Scientist: The target is ClpC1, the ATP-binding subunit of the ATP-dependent Clp protease from Actinomycetes, possibly just one domain of it: MFERFSMDARAVVIGAQQEARDVKSPQIGPEHLVLALLSVKTEPVHGILADAGIEEDMARSTVVAHGTALSDADAEALESIGIDLDAVRQSLEQNFGKGVLDPEQPSEKRGWFGRKSGHIGFTRDAKKAIELSLREALARKDDHIGAEHIFLGVLRVAEGTTKEILEVRVGVGELRRRVHAALDDRAA

The starting design is a 68-residue minibinder: EEEEEEEEEEEEKILKEFEEALDYYSDEEWKKLIKYLEKKLKKTKNPRKRAVYLFMIDLLKIFYGEDQ

A model of the two together, with the target as the first chain:
């Protein structure tokens, strides 16, 4: 039924939120779902990732390299090329109200979504990956929705940083085939 | 088991509805989305469709910081 799906899929979703917080991302992207898949270590996904040469430390370093530069240094670089961070801030004021900016502190400027109490949101691509994971399970008529299906969803949206993490030895198409093959073996 | 074309079309409509709802509701409107999905769940009798709605509700509660 759905109990098994809830445990594994829940672990990956919860893990992705923690991974995004650990690398100080303002949002949870598909790259953080990959980090969660690597850290949760459920089979057959763990074996597929390991066989493809996708390693947790390397993947995390790649995410950090793309994300950390957007902290204080990226704000400075964006200003040097004329991107108006004050205009972006003013747009955020419209959404959060005037009081949000009264204590203009450096820590708040670098990503309000990433450090606010409660939770941080998913990017559009991460939401799509989650929706696609459900589509994959339904299309296969599997009796569970687990980490395998989240991985299939991530593979379908993989671009940029996410694709760089995944395409170490083989492409996303081959990874997808391996996940489907593992799921087919379990369904028999 | 066997794929039924009509059942797949109904599941596709639910999935598309979920995708549209994710795009429509902001991150701060997640409680409204959960209530919407709970209303759909009450009207749905097909076990697979009910499972889809339950999964969506569970994900939103985890994603936005409410436990079950």
């Amino acid at each position: 039924m759905f109990e098994r799906f809830s445990m594994d899929a829940r672990a990956v979703v919860i893990g992705a939120q923690q991974e995004a917080r650990d690398v100080k991302s303002p949002q949870i992207g598909p790259e953080h779902l990959v980090l969660a898949l690597l850290s949760v270590k459920t089979e057959p996904v763990h074996g597929i990732l390991a066989d493809a040469g996708i390693e947790e430390d390397m993947a995390r370093s790649t995410v950090v390299a793309h994300g950390t530069a957007l902290s204080d240094a990226d704000a400075e670089a964006l200003e040097s090329i004329g991107i108006d961070l004050d205009a972006v801030r003013q747009s955020l004021e419209q959404n959060f109200g005037k009081g949000v900016l009264d204590p203009e502190q450096p820590s708040e400027k670098r990503g309000w979504f990433g450090r606010k109490s409660g939770h941080i949101g998913f990017t559009r691509d991460a939401k799509k990956a989650i929706e696609l994971s459900l589509r994959e399970a339904l299309a296969r008529k599997d009796d569970h929705i687990g980490a395998e299906h989240i991985f299939l969803g991530v593979l379908r949206v993989a671009e940029g940083t996410t694709k760089e993490i995944l395409e170490v030895r083989v492409g996303v198409g081959e990874l997808r085939r391996r996940v489907h093959a593992a799921l087919d073996d379990r369904a028999a | 088991e066997e794929e039924e074309e009509e059942e797949e079309e109904e599941e596709e409509k639910i999935l598309k509805e979920f995708e549209e709802a994710l795009d429509y509701y902001s991150d701060e409107e997640w409680k409204k989305l959960i209530k919407y999905l709970e209303k759909k769940l009450k009207k749905t009798k097909n076990p697979r469709k009910r499972a889809v709605y339950l999964f969506m509700i569970d994900l939103l509660k985890i994603f936005y910081g409410e436990d079950q």

Where do they meet?

Colleague: Binder helices 1 and 3 cover a hydrophobic patch of target residues, including F5, V13, F122, I130, L134 and L138. Around it, binder acids form salt bridges with target R10, R124, K128 and R135. All structures and binding effects here are computed estimates, which experiments would have to confirm.

Scientist: What happens with D23→P and F55→L in the binder?

Colleague: The design ranks worse. D23 pairs with target R124 and F55 rests on target F5 and L134, but the variant has no reliable pose to compare. Proline removes a charge and may distort helix 1, though either substitution could be responsible. The start remains the parent sequence.

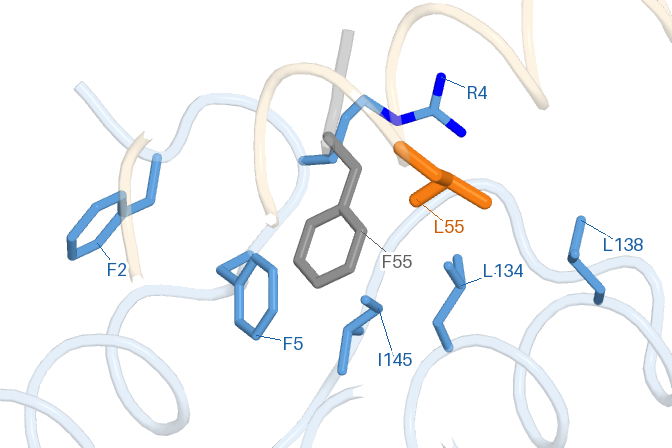
F55→L beside target F5 and L134, with the old side chain gray, the new one orange and target residues blue. Here and below, any dashes link polar atoms that lie close in one sampled model; the text counts only contacts that most of the models share.

Scientist: And K16→D with A51→S?

Colleague: Predicted affinity is about unchanged, so neither is kept. K16 only grazes target R135, whereas D16 forms a salt bridge with it. S51 gains faint contact with target M1 and R4, and the pose shifts. An exposed ion pair may barely repay the cost of displacing water.

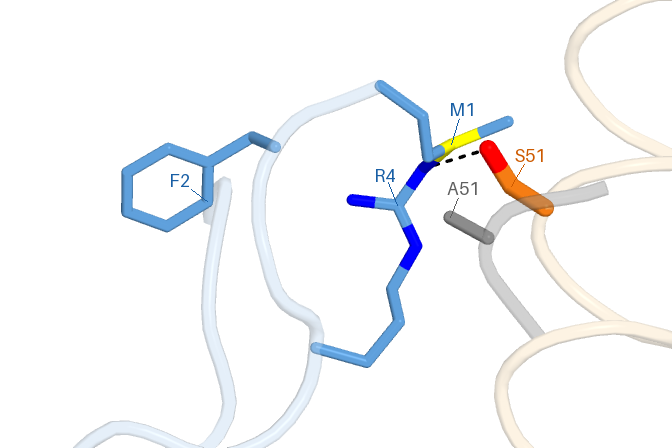
A51→S with target M1, F2 and R4.

Scientist: What about E1→Q, E17→Q and E29→D?

Colleague: The design ranks about the same and is set aside. None of these positions steadily touches the target, before or after. The pose moves, adding packing against target I130 and E131 while losing contacts with target R124 and L138, perhaps an even trade.

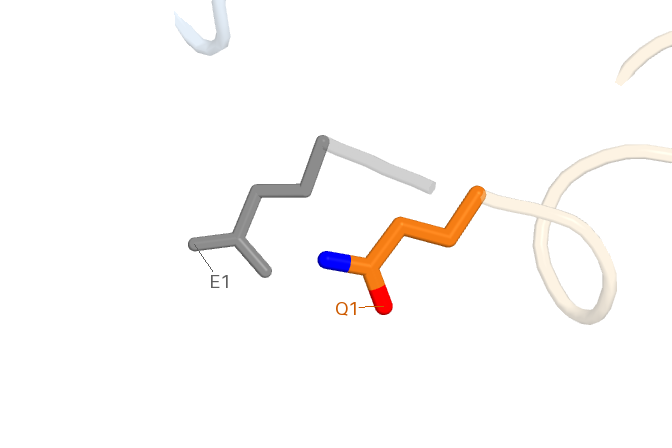
E1→Q, with the old binder laid onto the new pose.

Scientist: What does E4→D do?

Colleague: Computed binding stays roughly level, and E4 stays. The shorter acid gives up a glancing contact with target K141, while a shifted pose brings binder L54 against target E3.

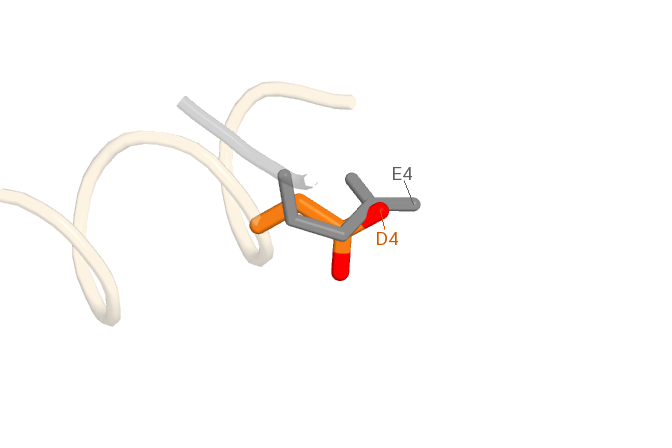
E4→D, with the old binder superimposed on the new pose.

Scientist: How about F55→A, D58→E and L59→M in helix 3?

Colleague: Predicted affinity increases, and this becomes the parent sequence. Where F55 presses on target F5 and L134, A55 only brushes them. E58 keeps the salt bridge to target R10, adds one to target R4 and lies against target R4 and F5. M59 extends leucine's contact with target I130 to target F5, E131 and L134. The pose shifts, so removing the ring may let the longer neighbors settle in, but no substitution can be credited alone.

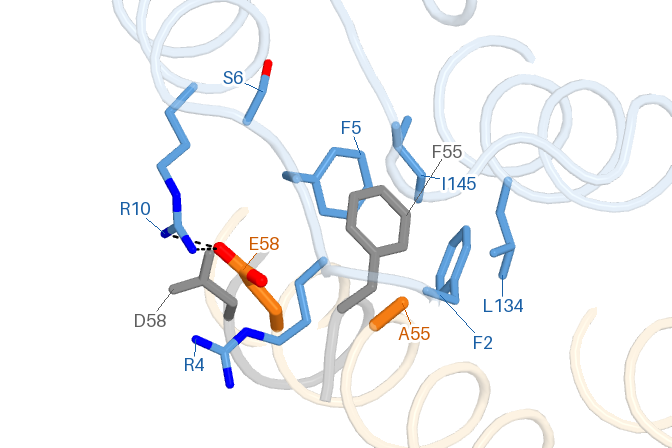
F55→A and D58→E among target R4, F5, R10 and L134.

Scientist: From there, A55→E and M59→L?

Colleague: Computed binding goes down sharply, and both are dropped. No dependable pose emerges. A55 sits close to target F5, L134 and I145, so glutamate would probably bury a charge among hydrophobic groups. Leucine may also forfeit methionine's wider reach.

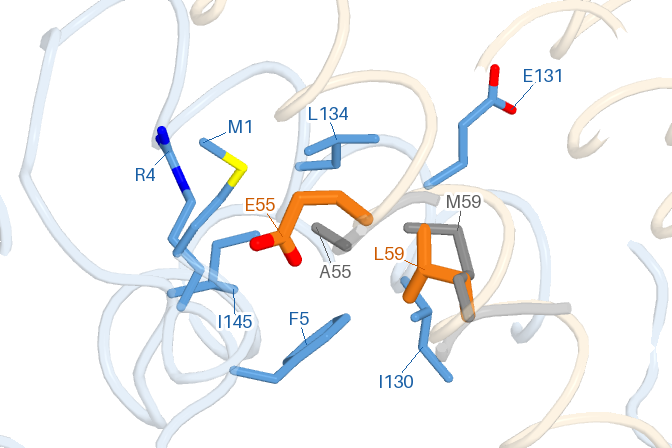
A55→E and M59→L near target F5, I130, L134 and I145.

Scientist: What comes of E19→Q, F63→V and Y64→D?

Colleague: The design ranks worse, and its pose is uncertain. In the parent sequence, which stays, E19 pairs with target K128 and R135, F63 nestles against target F122, K127 and I130, and Y64 hydrogen-bonds to target K127. Losing the charge or either ring could explain the result.

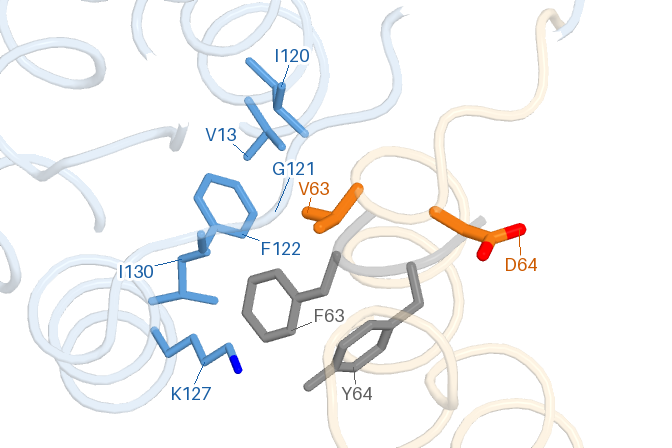
F63→V and Y64→D with target F122, K127 and I130.

Scientist: And L54→Q alone?

Colleague: It is predicted to destabilize the complex, so L54 stays. Leucine leans on target R4, while glutamine finds no lasting contact. Binder E58 also loses its packing and salt bridge with that arginine, suggesting that leucine helps hold it in place.

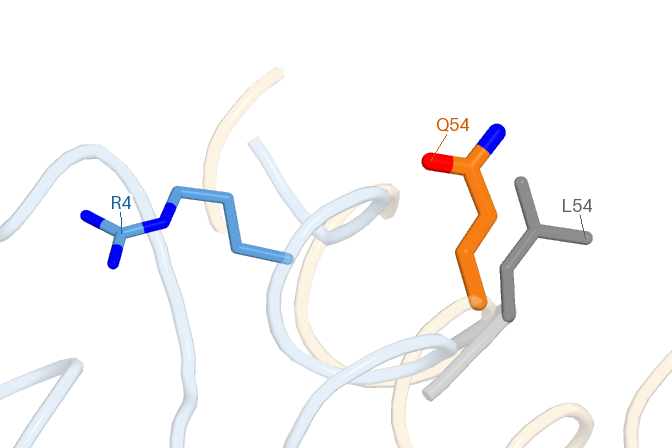
L54→Q beside target R4.

Scientist: What about Y64→H with Q68→N?

Colleague: Computed binding goes up, and both are carried forward. H64 trades tyrosine's hydrogen bond to target K127 for a light touch on target H119, and N68 loses faint contacts with target I14 and Q17. Any benefit may come from the shifted pose: binder F18, L22 and P47 gain packing on target L134, K127 and D143, respectively, although contacts with target F2 and R4 are lost.

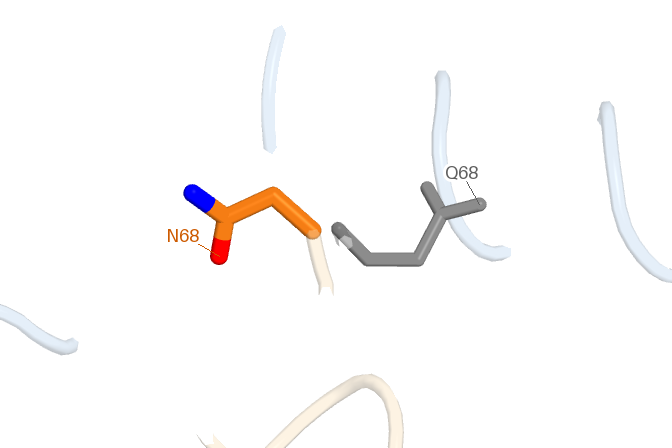
Q68→N, with the old binder overlaid on the new pose.

Scientist: How do L54→R and E58→K fare?

Colleague: Predicted affinity decreases greatly, with no trustworthy pose, and neither is kept. L54 and E58 both lie against target F5, and E58 pairs with target R10. Two positive side chains would probably be repelled by target R4 and R10.

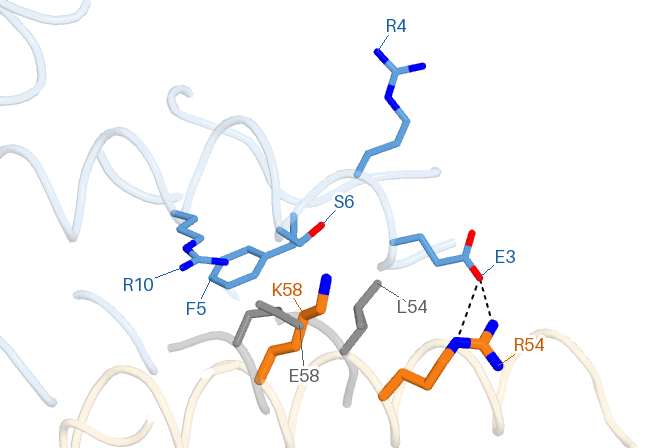
L54→R and E58→K near target R4, F5 and R10.

Scientist: And E58→S by itself?

Colleague: That ranks worse, so E58 stays. Serine merely skims target S6 and R10, losing the salt bridge and the packing on target F5. The pose moves, and contacts with target D143 and H144 disappear. Glutamate's length and charge both seem useful here.

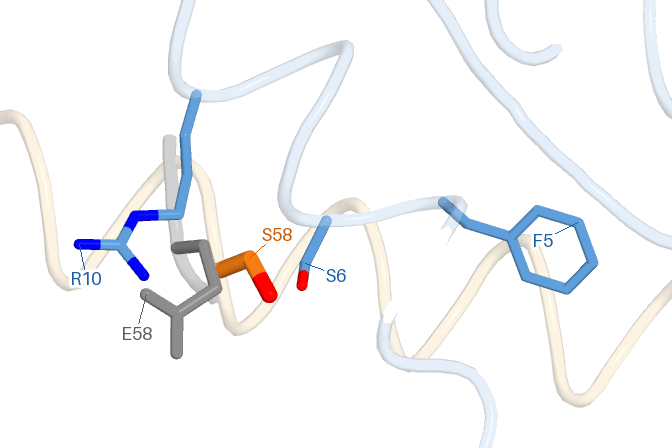
E58→S with target F5, S6 and R10.

Scientist: What do L22→M and Y24→Q do?

Colleague: They are predicted to destabilize the complex strongly and are discarded. L22 fits against target K127 and I130, whereas M22 has only a backbone hydrogen bond to that lysine. Q24 loses tyrosine's backbone hydrogen bond to target R115. Binder E19 gains a salt bridge to target R135, but binder D23 approaches the like-charged target E131. Lost contacts and repulsion may both contribute.

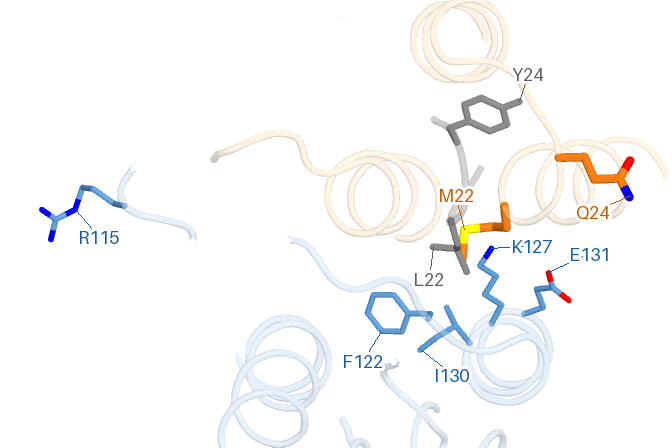
L22→M and Y24→Q with target R115, K127, I130 and E131.

Scientist: What about F63→L?

Colleague: Computed binding goes down, and F63 is retained. Phenylalanine spans target V13, F122 and I130, with a backbone hydrogen bond to target H119. Leucine reaches only target F122, so hydrophobicity without the broad ring appears insufficient.

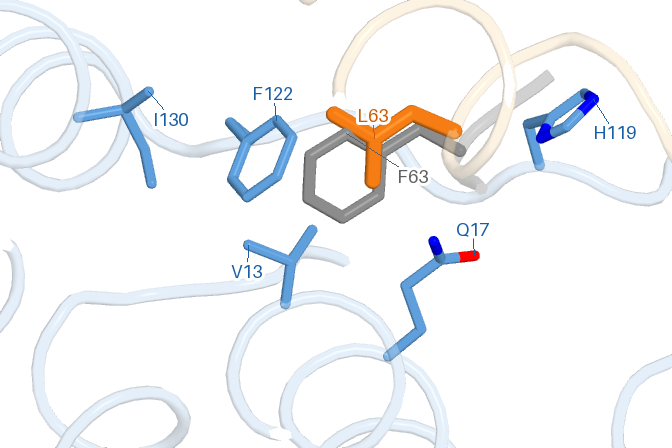
F63→L among target V13, H119, F122 and I130.

Scientist: And P47→Y, M59→F and E66→W?

Colleague: The design ranks worse, leaving the parent sequence unchanged. Y47 has looser contact than proline with target D143. F59 keeps target V13 and I130 but loses target F5, and W66 gains only a marginal touch on target K116. The larger rings seem to add no useful packing, and a new salt bridge from binder E19 to target K128 does not compensate.

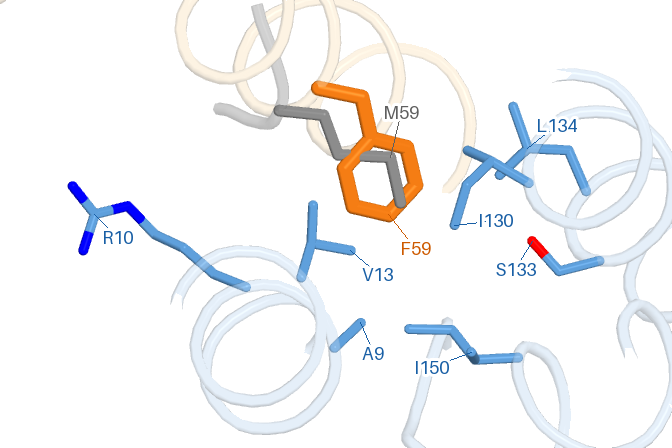
M59→F near target V13, I130 and L134.

Scientist: What happens with E1→S?

Colleague: Predicted affinity increases, and S1 joins the parent sequence. Neither residue makes steady contact with the target, so the contacts do not explain the gain.

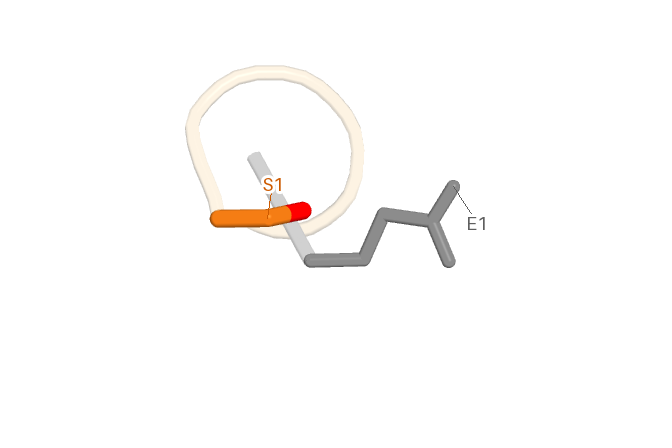
E1→S, with the old binder laid onto the new pose.

Scientist: How about D23→T with M59→I?

Colleague: The pair is predicted to destabilize the complex and is not kept. Position 23 swaps a hydrogen bond to the backbone of target F122 for one to target K127. I59 retains target F5 and I130 but misses target V13. As the pose shifts, binder E19, L22 and F63 each lose some packing. Branched isoleucine may fit less well than flexible methionine, though its effect is not isolated.

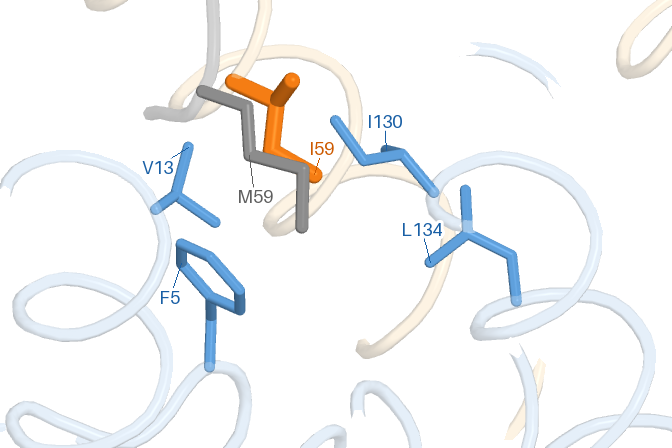
M59→I among target F5, V13, I130 and L134.

Scientist: And E19→A, M59→I and F63→L together?

Colleague: This design ranks far worse and is dropped. E19 lies along target K127 and E131, while A19 scarcely reaches the latter. I59 again misses target V13, and L63 keeps target F122 but loses target V13, Q17 and I130. Thinner packing on both helices probably outweighs any relief from removing an acid near target E131.

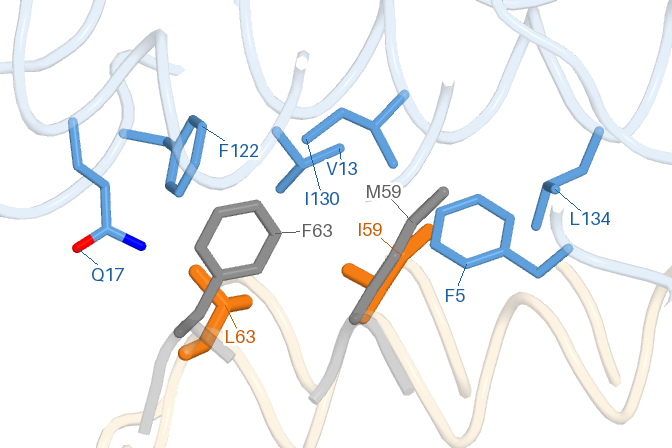
F63→L and M59→I with target F5, V13, F122 and I130.

Scientist: What about E12→L and Y25→D?

Colleague: Computed binding goes up, and both are kept. L12 replaces a salt bridge to target R135 with a slight touch. D25 just reaches target K116, where tyrosine has no steady contact. An acid may suit that basic loop, but these contacts do not clearly explain the gain.

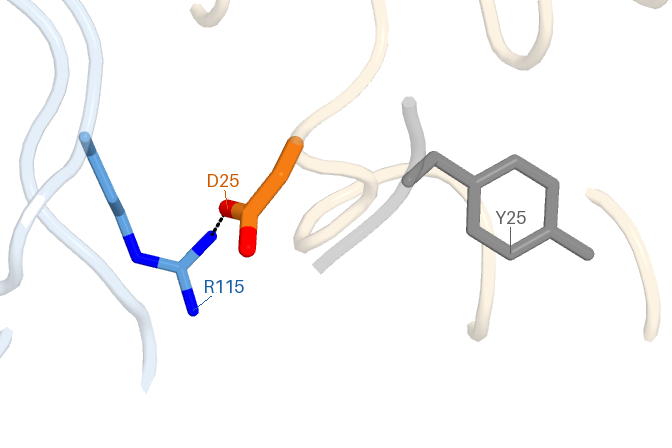
Y25→D near target R115, with the old binder laid onto the new pose.

Scientist: Which design ranks best overall?

Colleague: That one, which ranks far better than the start and has a confidently predicted interface. It carries E1→S, E12→L, Y25→D, F55→A, D58→E, L59→M, Y64→H and Q68→N: SEEEEEEEEEELKILKEFEEALDYDSDEEWKKLIKYLEKKLKKTKNPRKRAVYLAMIEMLKIFHGEDN

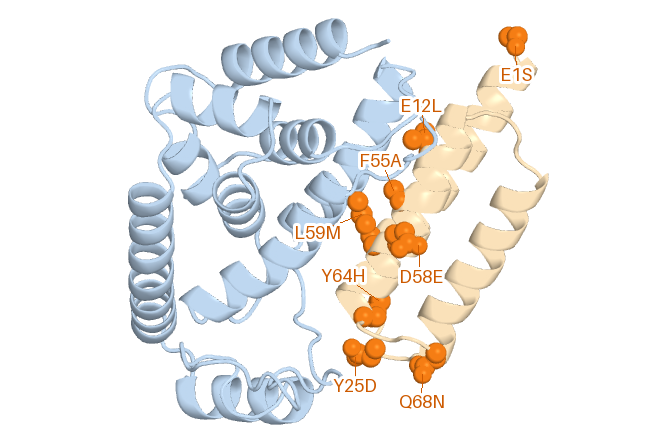
The final complex, with the target pale blue, the binder pale orange and side chains that differ from the start as orange spheres.

Scientist: So what does this target want from a binder?

Colleague: The predictions favor a closely fitted hydrophobic face on helix 3. Single substitutions support an aromatic ring at 63 across target V13, F122 and I130, leucine at 54 against target R4, and glutamate at 58 against target F5, although its salt bridge to target R10 is absent from the final model. Combined substitutions suggest a small residue at 55 and flexible methionine at 59.

On helix 1, the favored design sets L15, F18 and L22 along target L134, I130 and F122, with E19 and D23 against target K127. The predictions argue against positive charges at 54 and 58, an acid at 55, proline at 23 and smaller side chains at 63, though most of these appear only in combination. They favor preserving the central packing over simply adding salt bridges at the rim.